Client: The target is a SipL SPOCS domain-containing protein from Clostridia.

Target sequence: MPKKCFGDNVGDEMCPGEGDVISFHIQTTLSGLLDIPLQKPPKEEIFDSTHEIDITKLKSITVARPQGKKVLVTGTFMAGIEYLAKTEEQTVHFFHSDIPFQVLIKDNDGTMLDLDFDLNEYIAHVCVEHEEYQQVDERTIAYEVVLLIWLQRKDN

Starting minibinder: MYTLKSRSGREVSVSKEQLKDFIASIYDFFANRPNKNSGSELELYDEDGNMMSTIKTKEQLKKILEKLQ

Backbone model:
């Protein structure tokens, strides 16, 4: 399997703005725990965070009941945590963890994608609607992330 | 000593060596990710209190590492 499919159909991380028509979309939530690797010092305090999102698969599939199409989006939310170590010097450290996601965009506001749907006419974007990290203990951070994955129709 | 400032305004002092290691880790995180103009949401200040850089892009991270040589 190639590392990246539909490169021309994957857009930047972007939230829809005023005037954007969200033709096809889905929301998904990601939640769980991140563990600081043992080779890194334990945490006293989360200093800040960053992230990256990589779409690794984007394809339309044909389904049978009812007959139509859905869009499979597979990717990774890569969380990066900047933290202060539980040491006398409170040194600054960074670790990251990959959170996979896979969703099906199944309709346009309840209307099934028909067999004429052409994914090549769209650009997929991920919008981070919510991103929150909470300290659990010195090596564990809880995360809650809400993603909107949406298809933007190409102007051409 | 350098100062890092978080989005929430938390400030920490870091030595040059700590900063090099820290920035290198973030740069490695972003290094193989095309189509993103992203980085940490941090600000970096020099010993005189002047902003040296924001830390938002791979290019900024690379320039900081070069200056810290």
């Amino acid at each position: 399997m190639p590392k990246k499919c539909f490169g021309d159909n994957v857009g930047d991380e972007m939230c829809p703005g005023e005037g954007d028509v969200i033709s096809f979309h889905i929301q998904t939530t990601l939640s769980g725990l991140l563990d600081i690797p043992l080779q890194k010092p334990p945490k006293e305090e989360i200093f800040d965070s960053t992230h990256e999102i990589d779409i690794t698969k984007l394809k339309s599939i044909t389904v049978a009941r009812p007959q139509g199409k859905k869009v499979l989006v597979t990717g990774t939310f890569m969380a990066g945590i900047e933290y202060l170590a539980k040491t006398e010097e409170q040194t600054v450290h960074f670790f990251h963890s990959d959170i996979p996601f896979q969703v099906l965009i199944k309709d346009n506001d309840g209307t099934m994608l028909d067999l004429d749907f052409d994914l090549n006419e769209y650009i997929a974007h991920v919008c981070v609607e919510h991103e929150e990290y909470q300290q659990v203990d010195e090596r564990t951070i809880a995360y809650e992330v809400v993603l909107l994955i949406w298809l933007q129709r190409k102007d051409n | 000593m350098y100062t890092l400032k978080s989005r929430s305004g938390r400030e920490v002092s870091v030595s040059k060596e700590q900063l090099k290691d820290f920035i290198a880790s973030i740069y490695d995180f972003f290094a193989n990710r095309p189509n993103k103009n992203s980085g940490s949401e941090l600000e970096l200040y020099d010993e005189d209190g002047n902003m040296m850089s924001t830390i938002k892009t791979k290019e900024q991270l690379k320039k900081i590492l070069e200056k810290l040589q």

Consultant: All structures and binding effects discussed here are computed predictions, not measurements.

Client: What does S6V/F29V/G39T do to the starting binder?

Consultant: Predicted affinity decreases sharply. In the starting design, strand residue S6 rests against target F47 and D48, helix residue F29 touches target H51, E52, M78, F94 and H96, and the backbone of loop residue G39 hydrogen-bonds to target T50. The variant has no reliable pose. Shrinking F29 plausibly leaves a broad patch uncovered, but any of the replacements could contribute. The start remains the current lead.

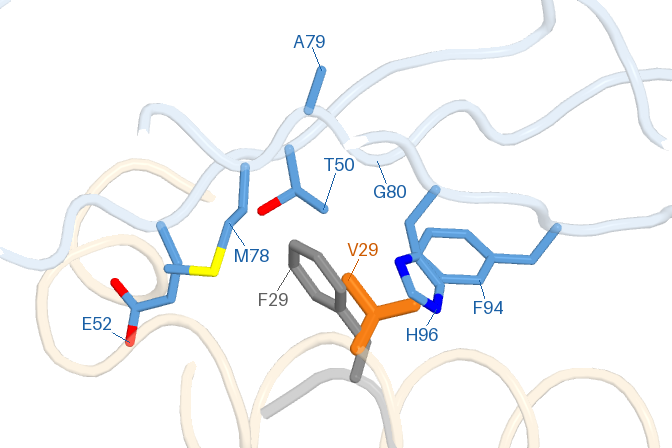
F29V is overlaid on the earlier pose near target M78, F94 and H96, with the old side chain gray, the new one orange and target residues blue. In every panel, a dashed line is a polar contact in that particular model; the discussion ignores those that don't recur across predictions.

Client: How about L4S/K5L/F22L?

Consultant: It ranks far lower, and its placement on the target is uncertain. On the binder's first strand, L4 normally covers target F47 and V92, while K5 only grazes F47. From the helix, F22 meets target E82, V92, H93 and F94. Losing nonpolar surface at binder positions 4 and 22 is a likely cause.

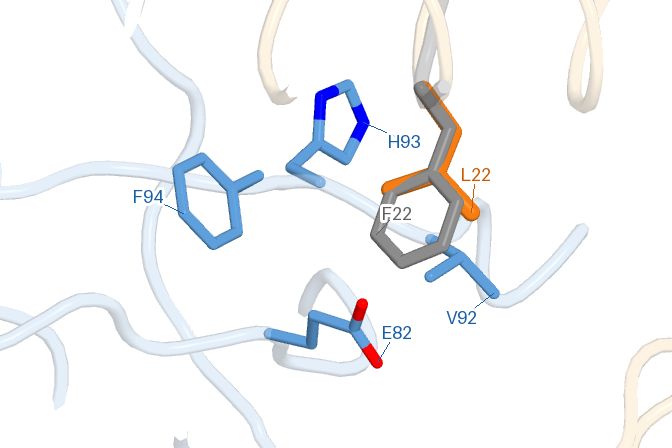
F22L is shown beside target E82, V92, H93 and F94.

Client: And Q18A/L42I?

Consultant: Predicted affinity is essentially unchanged, so the current lead stays. On the third strand, I42 keeps leucine's contacts with target F47, D48 and E82, as suits a similar hydrophobic side chain. In the helix, A18 gives up glutamine's contact with target T91 and merely brushes Q90, suggesting that Q18 contributes little.

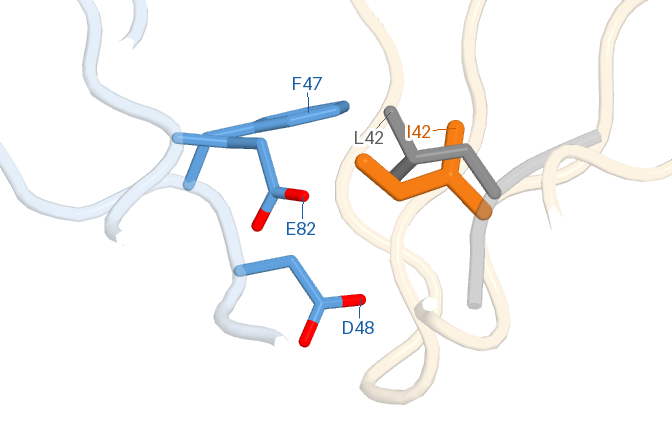
L42I is shown with target F47, D48 and E82.

Client: What happens with L4A/V12A/S25P?

Consultant: There is a large decrease in predicted affinity. Both strand alanines still reach target F47, but binder position 4 loses target V92 and position 12 loses target L84. P25 touches target F94 as serine does, though proline may distort the binder's helix. Thinner hydrophobic coverage and helix strain could both matter.

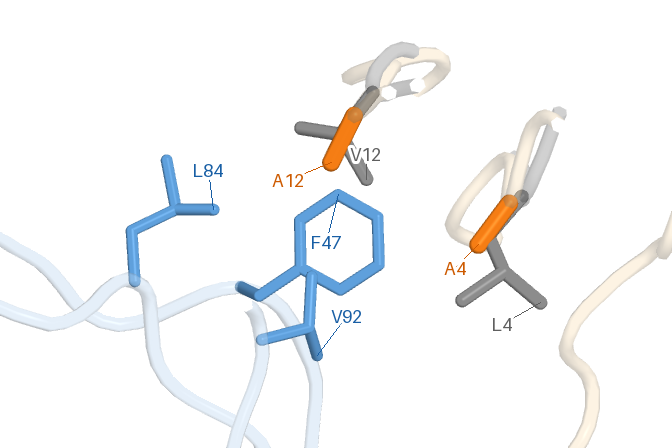
V12A and L4A are shown against target F47, L84 and V92.

Client: Where does L4V/F22L/F30K land?

Consultant: It ranks lower. Binder V4 no longer reaches target V92, and L22 keeps target V92 and H93 but loses E82 and F94. In the helix, K30 trades phenylalanine's packing against target T50 and E52 for a salt bridge to E52. That charge pair apparently cannot offset the reduced packing and the hydrogen bonds lost from binder S38 and G39.

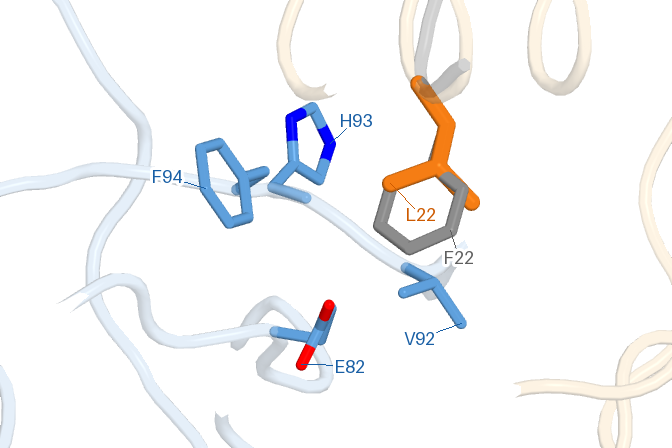
F22L is drawn among target E82, V92, H93 and F94.

Client: What about F30Y/R33K/S40H?

Consultant: Predicted affinity decreases. Binder Y30 hydrogen-bonds to target T50 instead of packing against it, and loop residue K33 retains arginine's contacts with target E52 and M78. H40 keeps serine's hydrogen bond to target E82 and adds packing there and at S49 and T50. However, binder S38 and G39 lose their hydrogen bonds, so the loop may be accommodating the changes poorly.

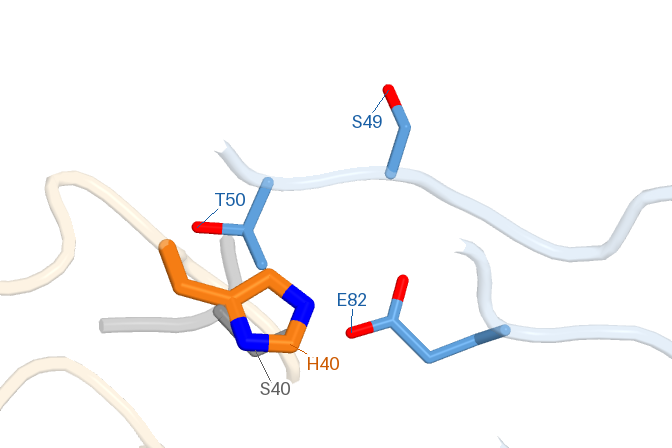
S40H is shown near target S49, T50 and E82.

Client: How does S6N/Q18N/S38T fare?

Consultant: It ranks higher and becomes the current lead. Binder N6 keeps serine's packing and adds a hydrogen bond to the backbone of target F47. N18 still touches target T91 and now bonds to the backbone of V92. These short amides seem well placed to satisfy exposed backbone groups. Together they may outweigh the lost hydrogen bonds, including the one from binder S38 to target E52.

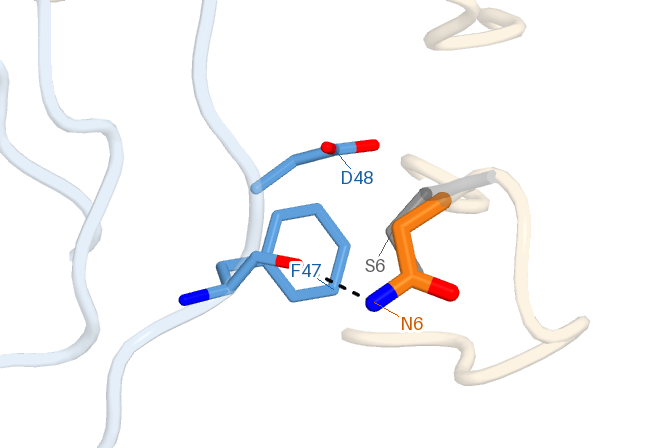
S6N is shown with target F47 and D48.

Client: From there, what does V12W/N18D/L42F do?

Consultant: Predicted affinity decreases steeply, and no dependable pose emerges. Binder V12 and L42 both lie against target F47, where larger rings may not fit. D18 also lacks the amide donor that N18 may use to bond with the backbone of target V92. These possible costs cannot be separated.

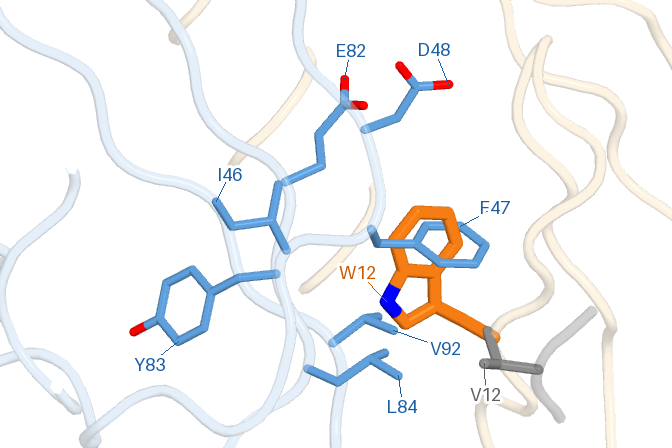
V12W is overlaid on the earlier pose near target F47, L84 and V92.

Client: And R10W/N18Q?

Consultant: This variant ranks far lower. On the second strand, W10 touches target E45 and F47 but cannot make arginine's salt bridge to E45. The longer Q18 hydrogen-bonds to target E89 in place of the V92 backbone. The new contacts appear to be poor substitutes, though either replacement could dominate.

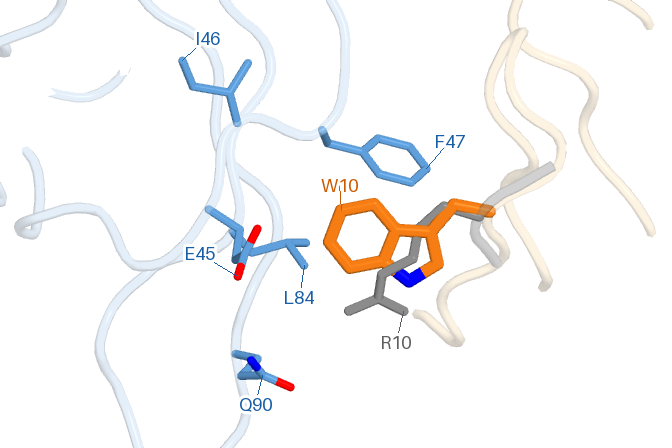
R10W is shown beside target E45, F47 and L84.

Client: What comes of N32L/K36R?

Consultant: The ranking holds about level, and neither loop replacement is kept. Binder position 32 has no lasting target contact with either side chain. R36 sits against target E52 more fully than lysine does, but binder R33 loses its packing there, so the effects may cancel.

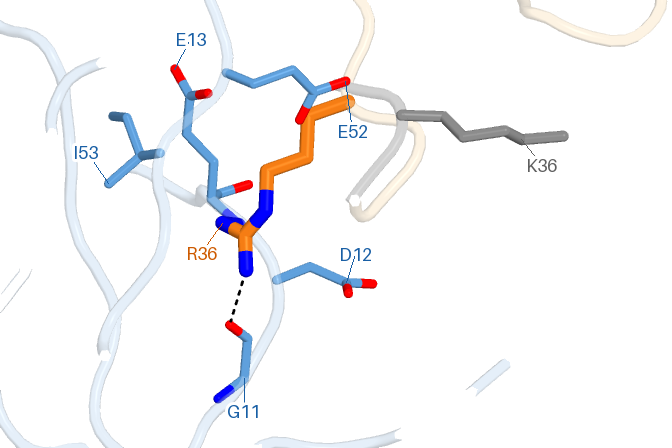
K36R is shown near target D12, E52 and I53.

Client: What about P34A/N35D/G39A?

Consultant: Predicted affinity stays about the same, as does the current lead. Binder positions 34 and 35 lose only glancing contacts with target E52, while A39, like glycine, skims target S49 and T50, now with H51 too. These loop residues seem to bear little of the interface in this design.

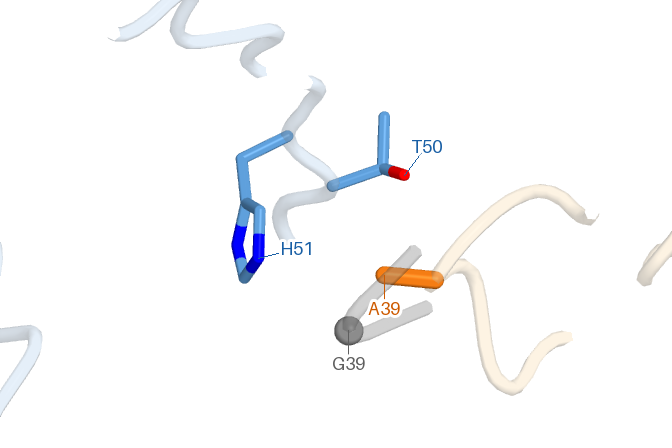
G39A is shown next to target T50 and H51.

Client: How does S25D/K36R compare?

Consultant: Predicted affinity increases, making this the current lead. Helix residue D25 keeps the contact with target F94 and adds a salt bridge to target K40. Binder R36 pairs with target D12, where lysine only grazes E52. Both supply complementary charges. The earlier neutral variant containing K36R hints that D25 matters more, but neither replacement appears alone.

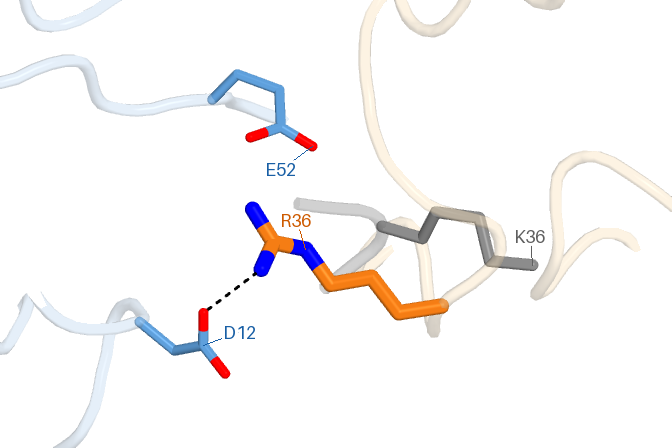
K36R is shown near target D12 and E52, with the old binder overlaid on the new pose.

Client: And R7H/G39Y?

Consultant: It ranks about equally and is not carried forward. In the binder's loop, H7 hydrogen-bonds to target D48 but loses arginine's salt bridge there and its bond to the S49 backbone. Y39, despite its size, hardly meets target T50 and H51. The bridge from binder R36 to target D12 also disappears, suggesting that neither salt bridge is essential.

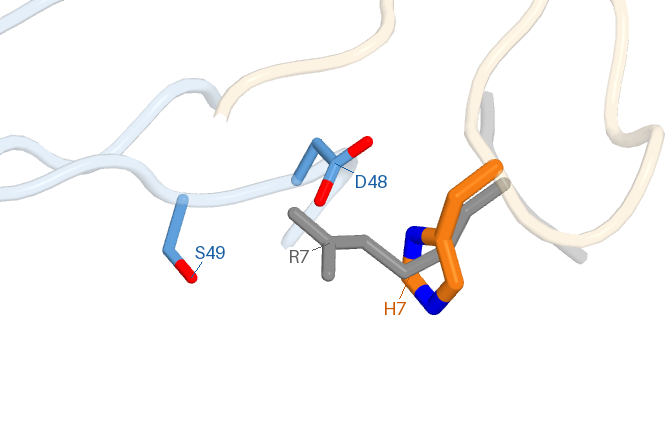
R7H is shown with target D48 and S49.

Client: What does F22Y/D25R/F30S give?

Consultant: A much lower ranking, with no trustworthy pose to interpret. Binder R25 puts a positive charge where aspartate pairs with target K40, and S30 removes the ring lying against target T50 and E52. Y22 adds a hydroxyl that may not fit between target E82 and V92. Each is a plausible cost.

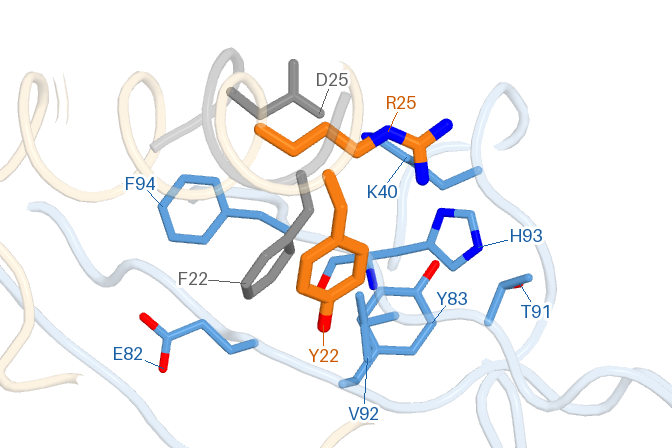
F22Y and D25R are overlaid on the earlier pose near target K40, E82, V92 and F94.

Client: How about K5N/D25E/F30W?

Consultant: Here predicted affinity decreases. Binder N5 remains peripheral, and E25 preserves both the salt bridge to target K40 and the contact with F94. W30 keeps target E52 but loses T50, as does the backbone hydrogen bond from binder T38. The larger ring may fit less well, although the more flexible glutamate could also carry a cost.

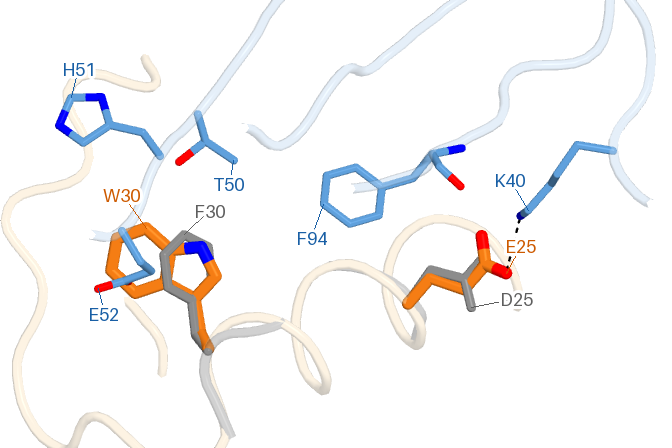
F30W and D25E are shown with target K40, T50, E52 and F94.

Client: Where does N18H/F22M/R33T stand?

Consultant: It ranks far below the current lead. Binder H18 preserves the bond to the target V92 backbone, but M22 retains only V92 from phenylalanine's broad patch. T33 loses arginine's salt bridges to target E52 and D54 and its bond to the I53 backbone. Binder N6 and R7 also loosen their hold on target D48. Lost aromatic packing and charge pairing probably contribute.

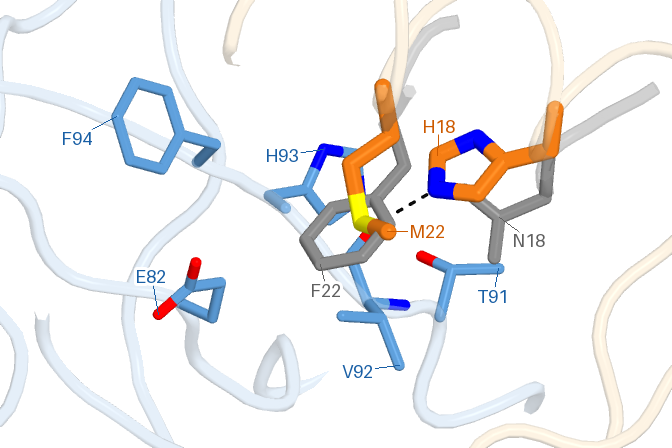
F22M and N18H are shown beside target E82, T91, V92, H93 and F94.

Client: What happens with R7K/G39N/S40L?

Consultant: Predicted affinity increases, and this variant takes over as the current lead. Where glycine makes only faint contact, binder N39 nestles against target T50 and H51 and hydrogen-bonds to both, including the H51 backbone. L40 rests on target T50, which serine only skims. This closer loop fit seems to outweigh K7 losing arginine's bonds to target D48 and S49, though no single replacement can take the credit.

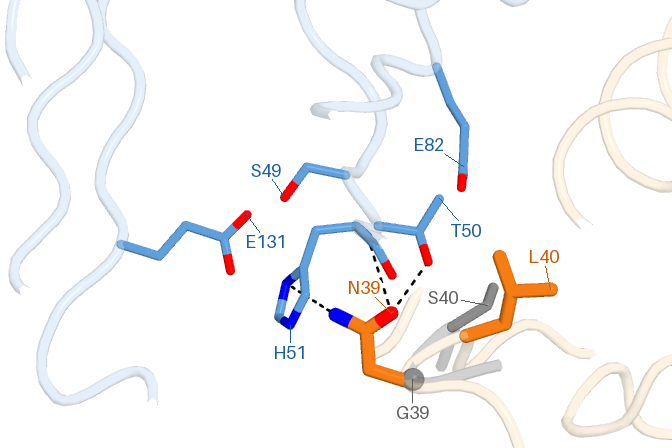
G39N and S40L are shown near target S49, T50, H51 and E82.

Client: And F22H/I26Y/F29M?

Consultant: Predicted affinity decreases greatly, which the local contacts do not readily explain. Helix residues H22 and Y26 keep their predecessors' partners and add hydrogen bonds to target E82, while M29 covers much the same patch as phenylalanine. Burying polar groups may be costly, and elsewhere binder L4 loses target F47 and V92.

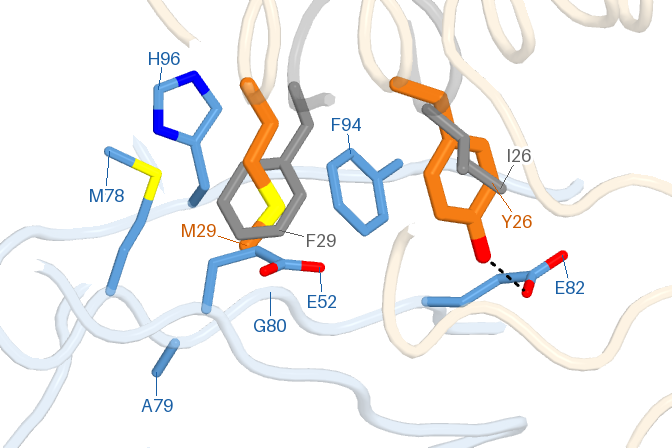
F29M and I26Y are shown with target M78, E82, F94 and H96.

Client: Which design is best overall?

Consultant: The one carrying S6N/R7K/Q18N/S25D/K36R/S38T/G39N/S40L. It ranks far higher than the start, and its interface is predicted with confidence.

Its sequence is: MYTLKNKSGREVSVSKENLKDFIADIYDFFANRPNRNTNLELELYDEDGNMMSTIKTKEQLKKILEKLQ

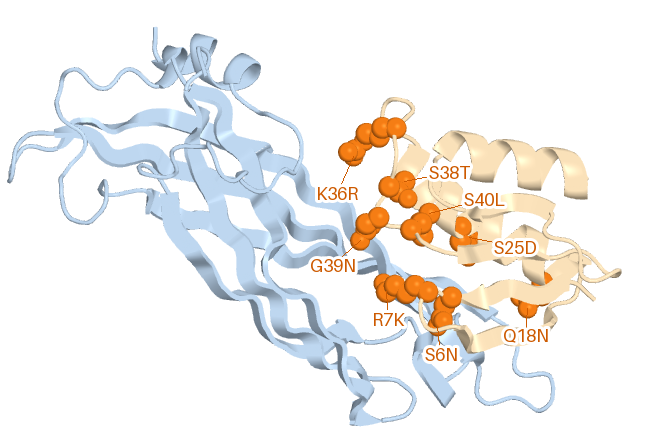
The final complex has the target in pale blue, the binder in pale orange and side chains that differ from the start as orange spheres.

Client: What does this target want from a binder?

Consultant: The predictions favor a hydrophobic center. Binder L4, V12, V14 and L42 supply aliphatic side chains for the surface formed by target F47, L84 and V92. On the helix, F22, I26 and F29 surround target F94, while F30 covers target T50 and E52. Every variant replacing one of those binder phenylalanines ranks lower, though always alongside other replacements.

Around that center, they favor asparagines at binder positions 6, 18 and 39, bonding to the backbone of target F47, V92 and H51, with L40 against target T50. They also favor matching charges: binder R10 with target E45, binder D25 with target K40, and binder R33 with target D54. Binder positions 7, 32 and 34 to 36 appear more tolerant.

The predictions argue against shrinking the hydrophobic side chains, crowding them with larger rings or making them polar just to gain a hydrogen bond. Proline within the helix and removal of those three charge pairs also look best avoided.